The target is a DUF4913 domain-containing protein from Streptomyces.

Target sequence: MPTMSAEHPEDPEVQEEPAPPTQPEADGTDEDDQEAESKPQFILYLDGAEYVQQLRRLTLWVHHVLLPVYGSEVTSSTPWCTRWWEHAEAVVRLHGLWLAWGDLTGPGSDALGPATWHRDHLTSVMNTLRGTDGPFAGCKPGIHRKSDPFPIGEADPFAP

Starting binder sequence: SDLEQLQSYLDQMARYVAERDHASFDETARKFLKFHAALFKSGRLSHRNANYFFERFANLVDAN

Predicted complex (target, then binder):
Amino acid sequence: MPTMSAEHPEDPEVQEEPAPPTQPEADGTDEDDQEAESKPQFILYLDGAEYVQQLRRLTLWVHHVLLPVYGSEVTSSTPWCTRWWEHAEAVVRLHGLWLAWGDLTGPGSDALGPATWHRDHLTSVMNTLRGTDGPFAGCKPGIHRKSDPFPIGEADPFAP
Amino acid sequence: SDLEQLQSYLDQMARYVAERDHASFDETARKFLKFHAALFKSGRLSHRNANYFFERFANLVDAN
Repeated sequence: MPTMSAEHPEDPEVQEEPAPPTQPEADGTDEDDQEAESKPQFILYLDGAEYVQQLRRLTLWVHHVLLPVYGSEVTSSTPWCTRWWEHAEAVVRLHGLWLAWGDLTGPGSDALGPATWHRDHLTSVMNTLRGTDGPFAGCKPGIHRKSDPFPIGEADPFAP
Repeated sequence: SDLEQLQSYLDQMARYVAERDHASFDETARKFLKFHAALFKSGRLSHRNANYFFERFANLVDAN
């Protein structure tokens, strides 16, 4: 029985290239200001130019890293809005997913990081965003639709 | 190797930042993104390496 090993989806030589992630972690240990600037804060805390910068970086990650692998076919039961950044919930949830990606797959992470990210963060975020009751449900393929304002409630003594 | 090619794109982009050659930077960035995504989608790029090369790419975009 010839084992046709032309298919090698688990070729260890492809996935066991350790050279790039072996950089030292000793640099910048005493520079909190530099560490804060080099680690993006959660986008809910940002406004103005910082918000725009982080949204640009997030958009690049979503479009070129996340969706090429994890973007399943768009259907009415699994919607996706091509103007997703117009949905605040999508922005904050995807940014959280990206921050978790950095923590769980970056320097110093353990071997279980990718599995944890898939189980605890990817599945939750994508099921929520792409659910029939999620933020994209009112959007058509290629057509963003703004939701009606949420009826927050009455008797807010600080409302204008 | 695939990792060497990713590194070569990053090295090229770093040179274009220093030269202020925005057009060459953009062209190289598109090639990097396409190759990175293809490697990641086909399982040839680990999550750790995908993160490592993407973060370096993003820093170059900020610097350009």

All structures and outcomes here are computed predictions, untested by experiment.

## Position 3

The parent, meaning the best design so far, begins as the starting binder, which has no reliably modelled placement on the target. After swapping L to I at position 3, in its first helix, does it bind more or less avidly? Apparently neither; predicted binding looks unchanged. I3 makes no lasting contact, and the parent stays.

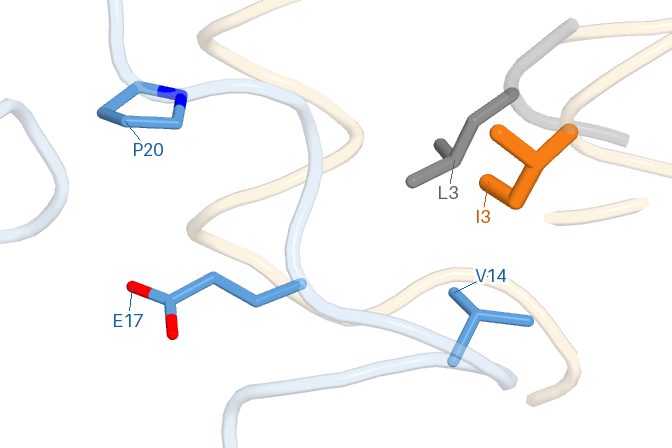
L to I at binder position 3 near target V14, E17 and P20, with the old side chain gray, the new orange and target residues blue. In every panel, a dashed line is a polar contact in that particular model; the text goes by what most predictions agree on, which may be fewer bonds.

## Positions 23 and 48

Do A to K at position 23 (second helix) and R to M at position 48 (third helix) give better affinity than the parent's? No, predicted affinity is about equal. Placement remains uncertain, and neither swap is kept.

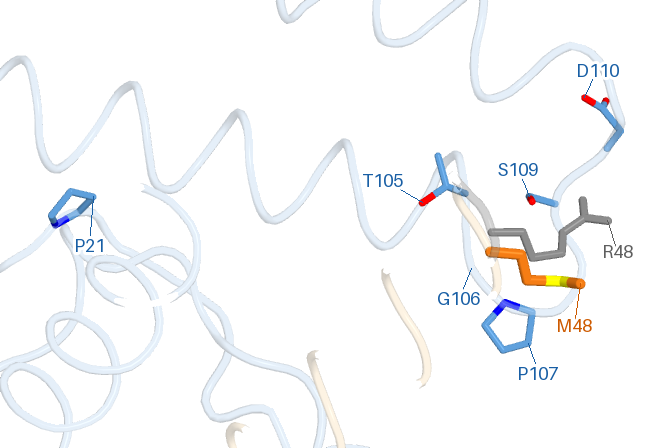
R to M at position 48, with target T105, S109 and D110.

## Position 54

Does F to M at position 54, in the third helix, reduce affinity? Yes, predicted affinity decreases, and the swap is dropped. A flexible chain replaces a flat ring, but neither design docks clearly enough to show why that matters.

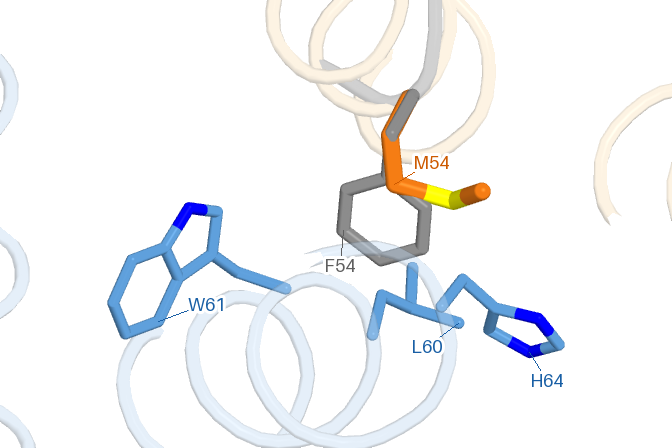
F to M at position 54, old binder overlaid on the new pose, with target L60, W61 and H64.

## Position 33

Suppose we claim that L to F at position 33, in the second helix, would impair recognition of the target. True? True, as modelled, so L33 stays. The ring is bulkier, though no dependable contacts explain the loss.

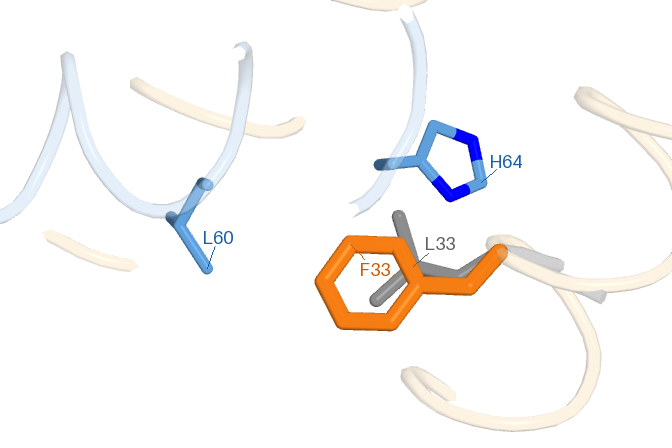
L to F at position 33, with target L60 and H64.

## Position 50

Could you say whether A to M at position 50, in the third helix, helps the binder attach? No, it is predicted to attach less well. Room may be limited here, though the docking is too uncertain to tell. A50 stays.

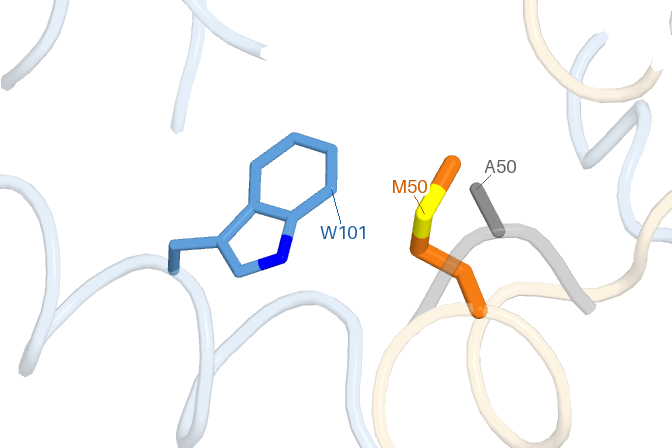
A to M at position 50, with target W101.

## Position 61

After V to T at position 61, late in the third helix, is binding more or less avid? Neither, the prediction suggests. A hydroxyl replaces a methyl without settling the binder's placement, and the parent stands.

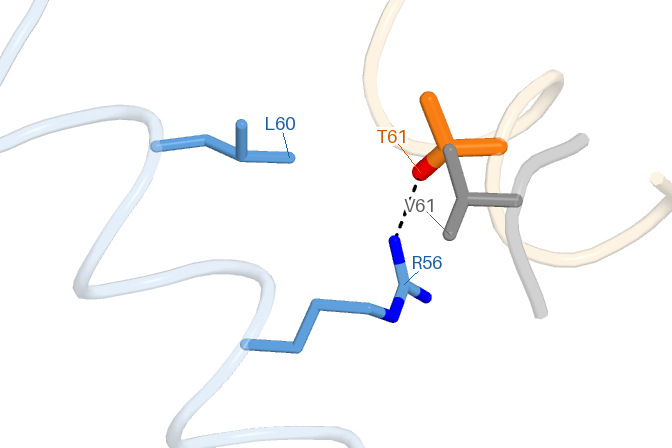
V to T at position 61, with target R56 and L60.

## Position 40

Does F to M at position 40, in the second helix, give better affinity than the parent's? No, predicted affinity is poorer, so F40 stays. The ring may matter, but no trustworthy contacts show how.

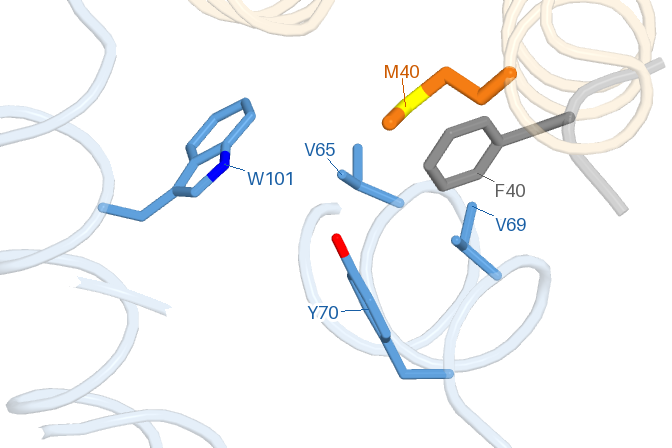
F to M at position 40, with target V65, V69, Y70 and W101.

## Position 54 again

Does F to T at position 54 reduce affinity? Yes, it is expected to fall, and F54 remains. Placement is still unresolved, but both methionine and threonine fall short, hinting that the aromatic ring matters.

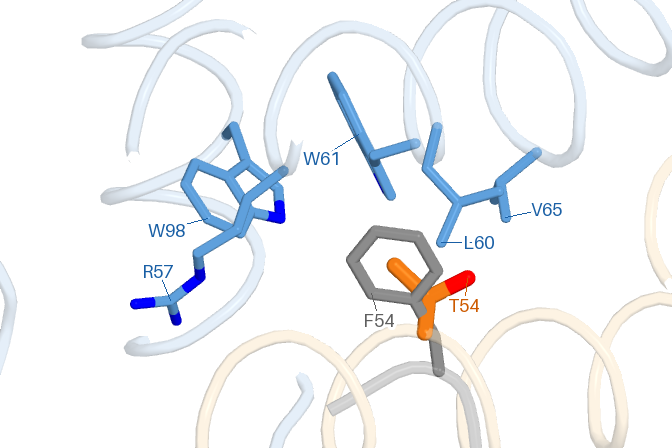
F to T at position 54, with target L60, W61 and V65.

## Positions 44 and 62

Together, R to F at loop position 44 and D to E at third-helix position 62 would impair recognition. True? True, by prediction, and both are discarded. We cannot tell which swap is responsible, and no reliable contacts help.

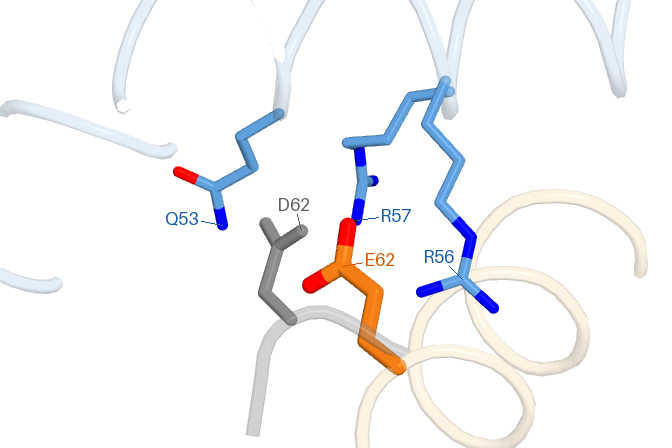
D to E at position 62, with target Q53, R56 and R57.

## Position 58

Can you say whether A to L at position 58, in the still unplaced binder's third helix, improves attachment? Yes, it is predicted to attach far better. The binder now docks convincingly, with L58 resting against target R57, L60 and W98 and forming a backbone hydrogen bond with R57. Leucine probably fills a hydrophobic patch that alanine cannot reach. This candidate becomes the parent.

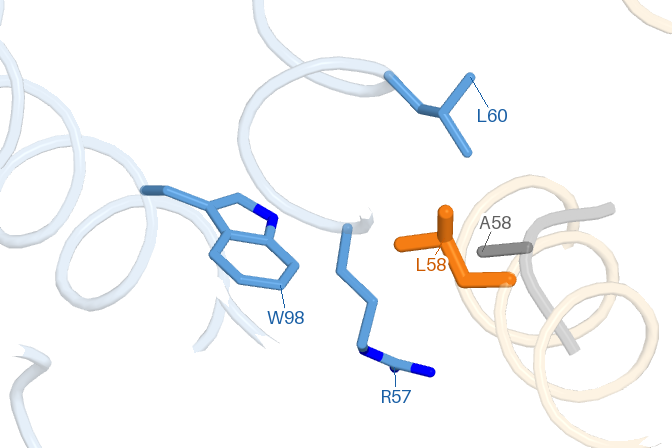
A to L at position 58, with target R57, L60 and W98.

## Position 54 once more

The parent's F54 nestles against target L60, W61, H64 and V65. After F to K at position 54, is binding more or less avid? Far less avid, the model suggests, and the swap is rejected. The binder loses its defined placement, plausibly because this largely nonpolar patch needs a ring and tolerates charge poorly.

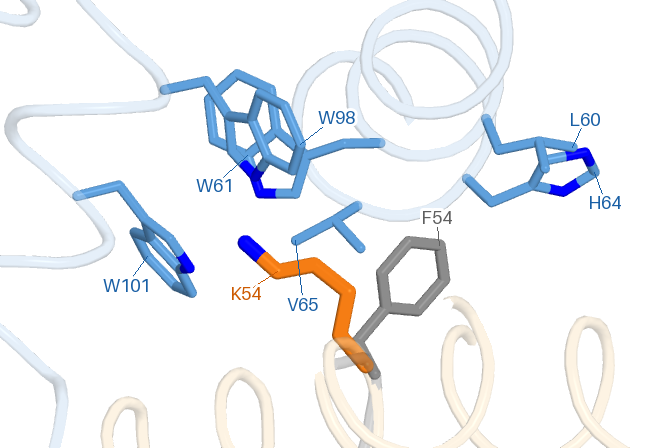
F to K at position 54, candidate overlaid on the parent's pose, with target L60, W61, H64 and V65.

## Position 18

Binder A18, in the first helix, has no regular target contact. Does A to E at position 18 give better affinity? No, predicted affinity is about equal. E18 also stays clear of the target, although the binder shifts and its V61 meets target R56. The parent is retained.

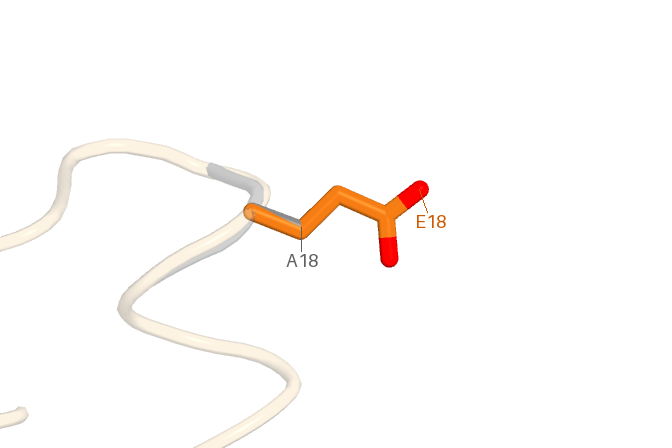
A to E at position 18, old binder overlaid on the new pose, with no target residue close enough to draw.

## Position 55

Binder E55, in the third helix, forms a salt bridge with target R57. Does E to T at position 55 reduce affinity? Yes, computed affinity decreases. Short, neutral T55 holds no contact, and a new hydrogen bond from binder N51 to target T105 apparently cannot replace the charge pair. E55 stays.

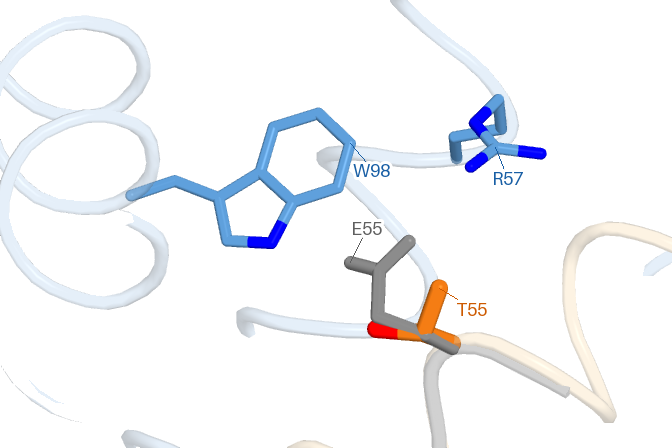
E to T at position 55, with target R57 and W98.

## Position 48

Binder R48 hydrogen-bonds to target S109 and the loop backbone at S109 and D110. Swapping R to H at position 48 would impair recognition. True? Not true; predicted recognition improves. The binder shifts, and H48 keeps bonds to S109 and the D110 backbone while leaning on target T105 and P114. The compact ring seems to add close packing to polar bonding. This is the new parent.

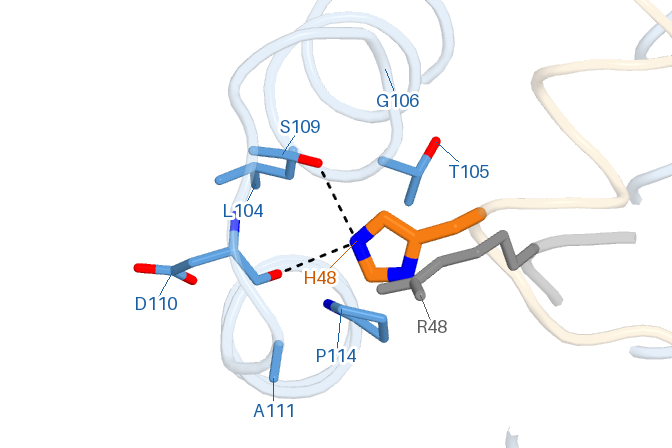
R to H at position 48, with target T105, S109, D110 and P114.

## Positions 46 and 49

Neither binder S46, in a loop, nor N49, in the third helix, consistently touches the target. Would you say S to D at position 46 with N to Q at position 49 improves attachment? Yes, modelled attachment is better, and both are carried forward.

Neither new residue holds a contact either. Elsewhere, binder H47 meets target T105 and binder V61 meets target L60, while binder L58 leaves target W98. The benefit may be indirect, perhaps through stabilizing the start of the helix, and neither swap can be credited alone.

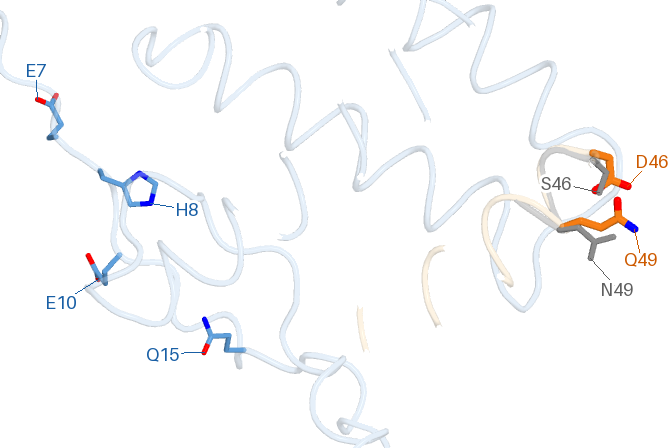
S to D at position 46 and N to Q at position 49, with target E7, H8, E10 and Q15.

## Positions 54 and 59

Binder F54 covers target L60, W61, H64 and V65, while N59, on the same helix, hydrogen-bonds to target R57. After F to T at position 54 and N to Q at position 59, is binding more or less avid? Less avid, by prediction, so the parent stays.

T54 reaches only V65, and Q59 merely grazes R57. As the binder shifts, its L58 regains target W98, but its N51 loses a hydrogen bond to target W101 and its D62 stops resting on target Q53. Losing the ring probably hurts, as threonine alone did earlier, though Q59 may contribute.

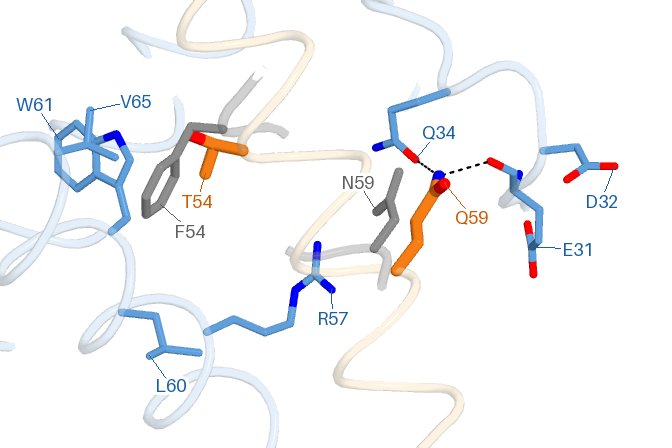
F to T at position 54 and N to Q at position 59, with target R57, L60, W61 and V65.

## Position 57

Binder F57, in the third helix, just brushes target L60. Does F to Y at position 57 give better affinity? No, expected affinity is about equal. The binder shifts and Y57 lies more fully against that leucine, apparently without net benefit. F57 remains.

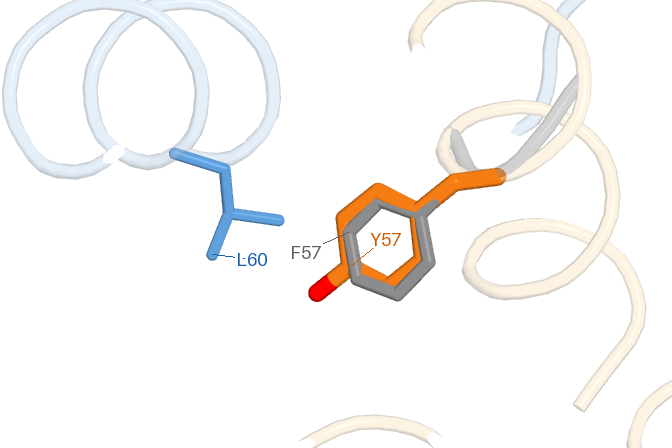
F to Y at position 57, old binder overlaid on the new pose, with target L60.

## Position 47

Binder H47, opening the third helix, hydrogen-bonds to target Y70 and H118 and lies against W101, T105, P114 and H118. Does H to D at position 47 reduce affinity? Yes, predicted affinity falls steeply, and H47 stays.

D47 retains only T105 and P114. The binder shifts, gaining contacts with target T105 and W98, but its F40 and N51 lose target W101 and its N59 loses the bond to target R57. A short, charged side chain probably cannot both fill and hydrogen-bond within this aromatic pocket.

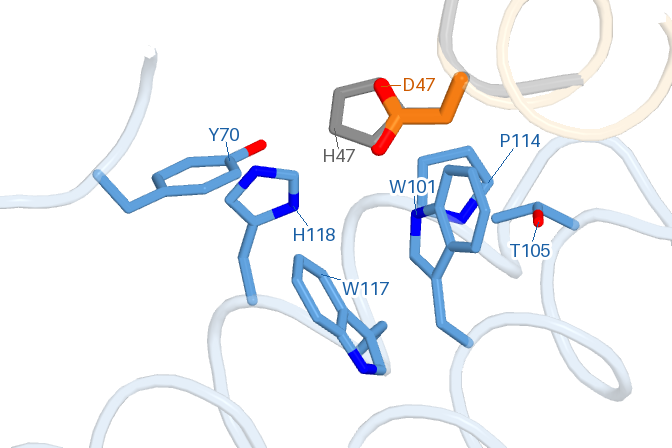
H to D at position 47, with target Y70, W101, T105, P114 and H118.

## What the target wants

The best design carries A to L at position 58, R to H at 48, S to D at 46 and N to Q at 49. It docks confidently and is predicted to bind far better than the start.

Final binder sequence: SDLEQLQSYLDQMARYVAERDHASFDETARKFLKFHAALFKSGRLDHHQANYFFERFLNLVDAN

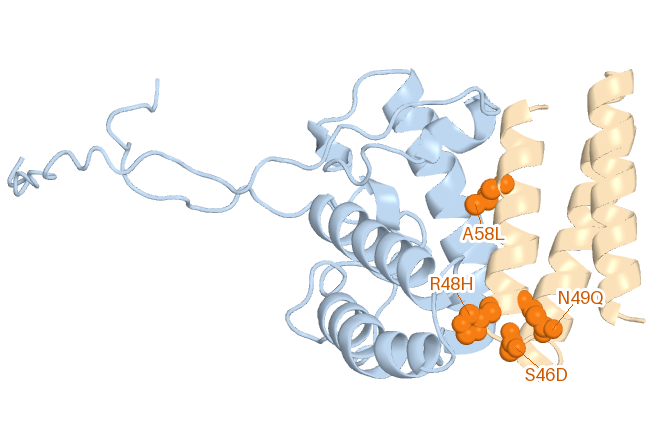
The final complex, target pale blue and binder pale orange, with side chains that differ from the start as orange spheres.

The predictions favor a hydrophobic face, mostly on the binder's third helix: leucine at 58 against target R57 and L60, and phenylalanine at 54 against target L60, W61, H64 and V65. From the second helix, F40 covers target V65, V69 and W101, and L33 meets target H64. Small A50 and hydrogen-bonding N51 adjoin target W101.

At one end, they favor histidines at 47 and 48, which combine packing with hydrogen bonds, alongside the noncontacting pair D46 and Q49. At the other, acidic E55 and D62 pair with target R57, D62 also reaches target R56, and N59 adds a hydrogen bond to R57.

They argue against removing the rings at 40, 47 or 54, most strongly with aspartate at 47 or lysine at 54, and against adding bulk at 33 or 50 or giving up the acid at 55.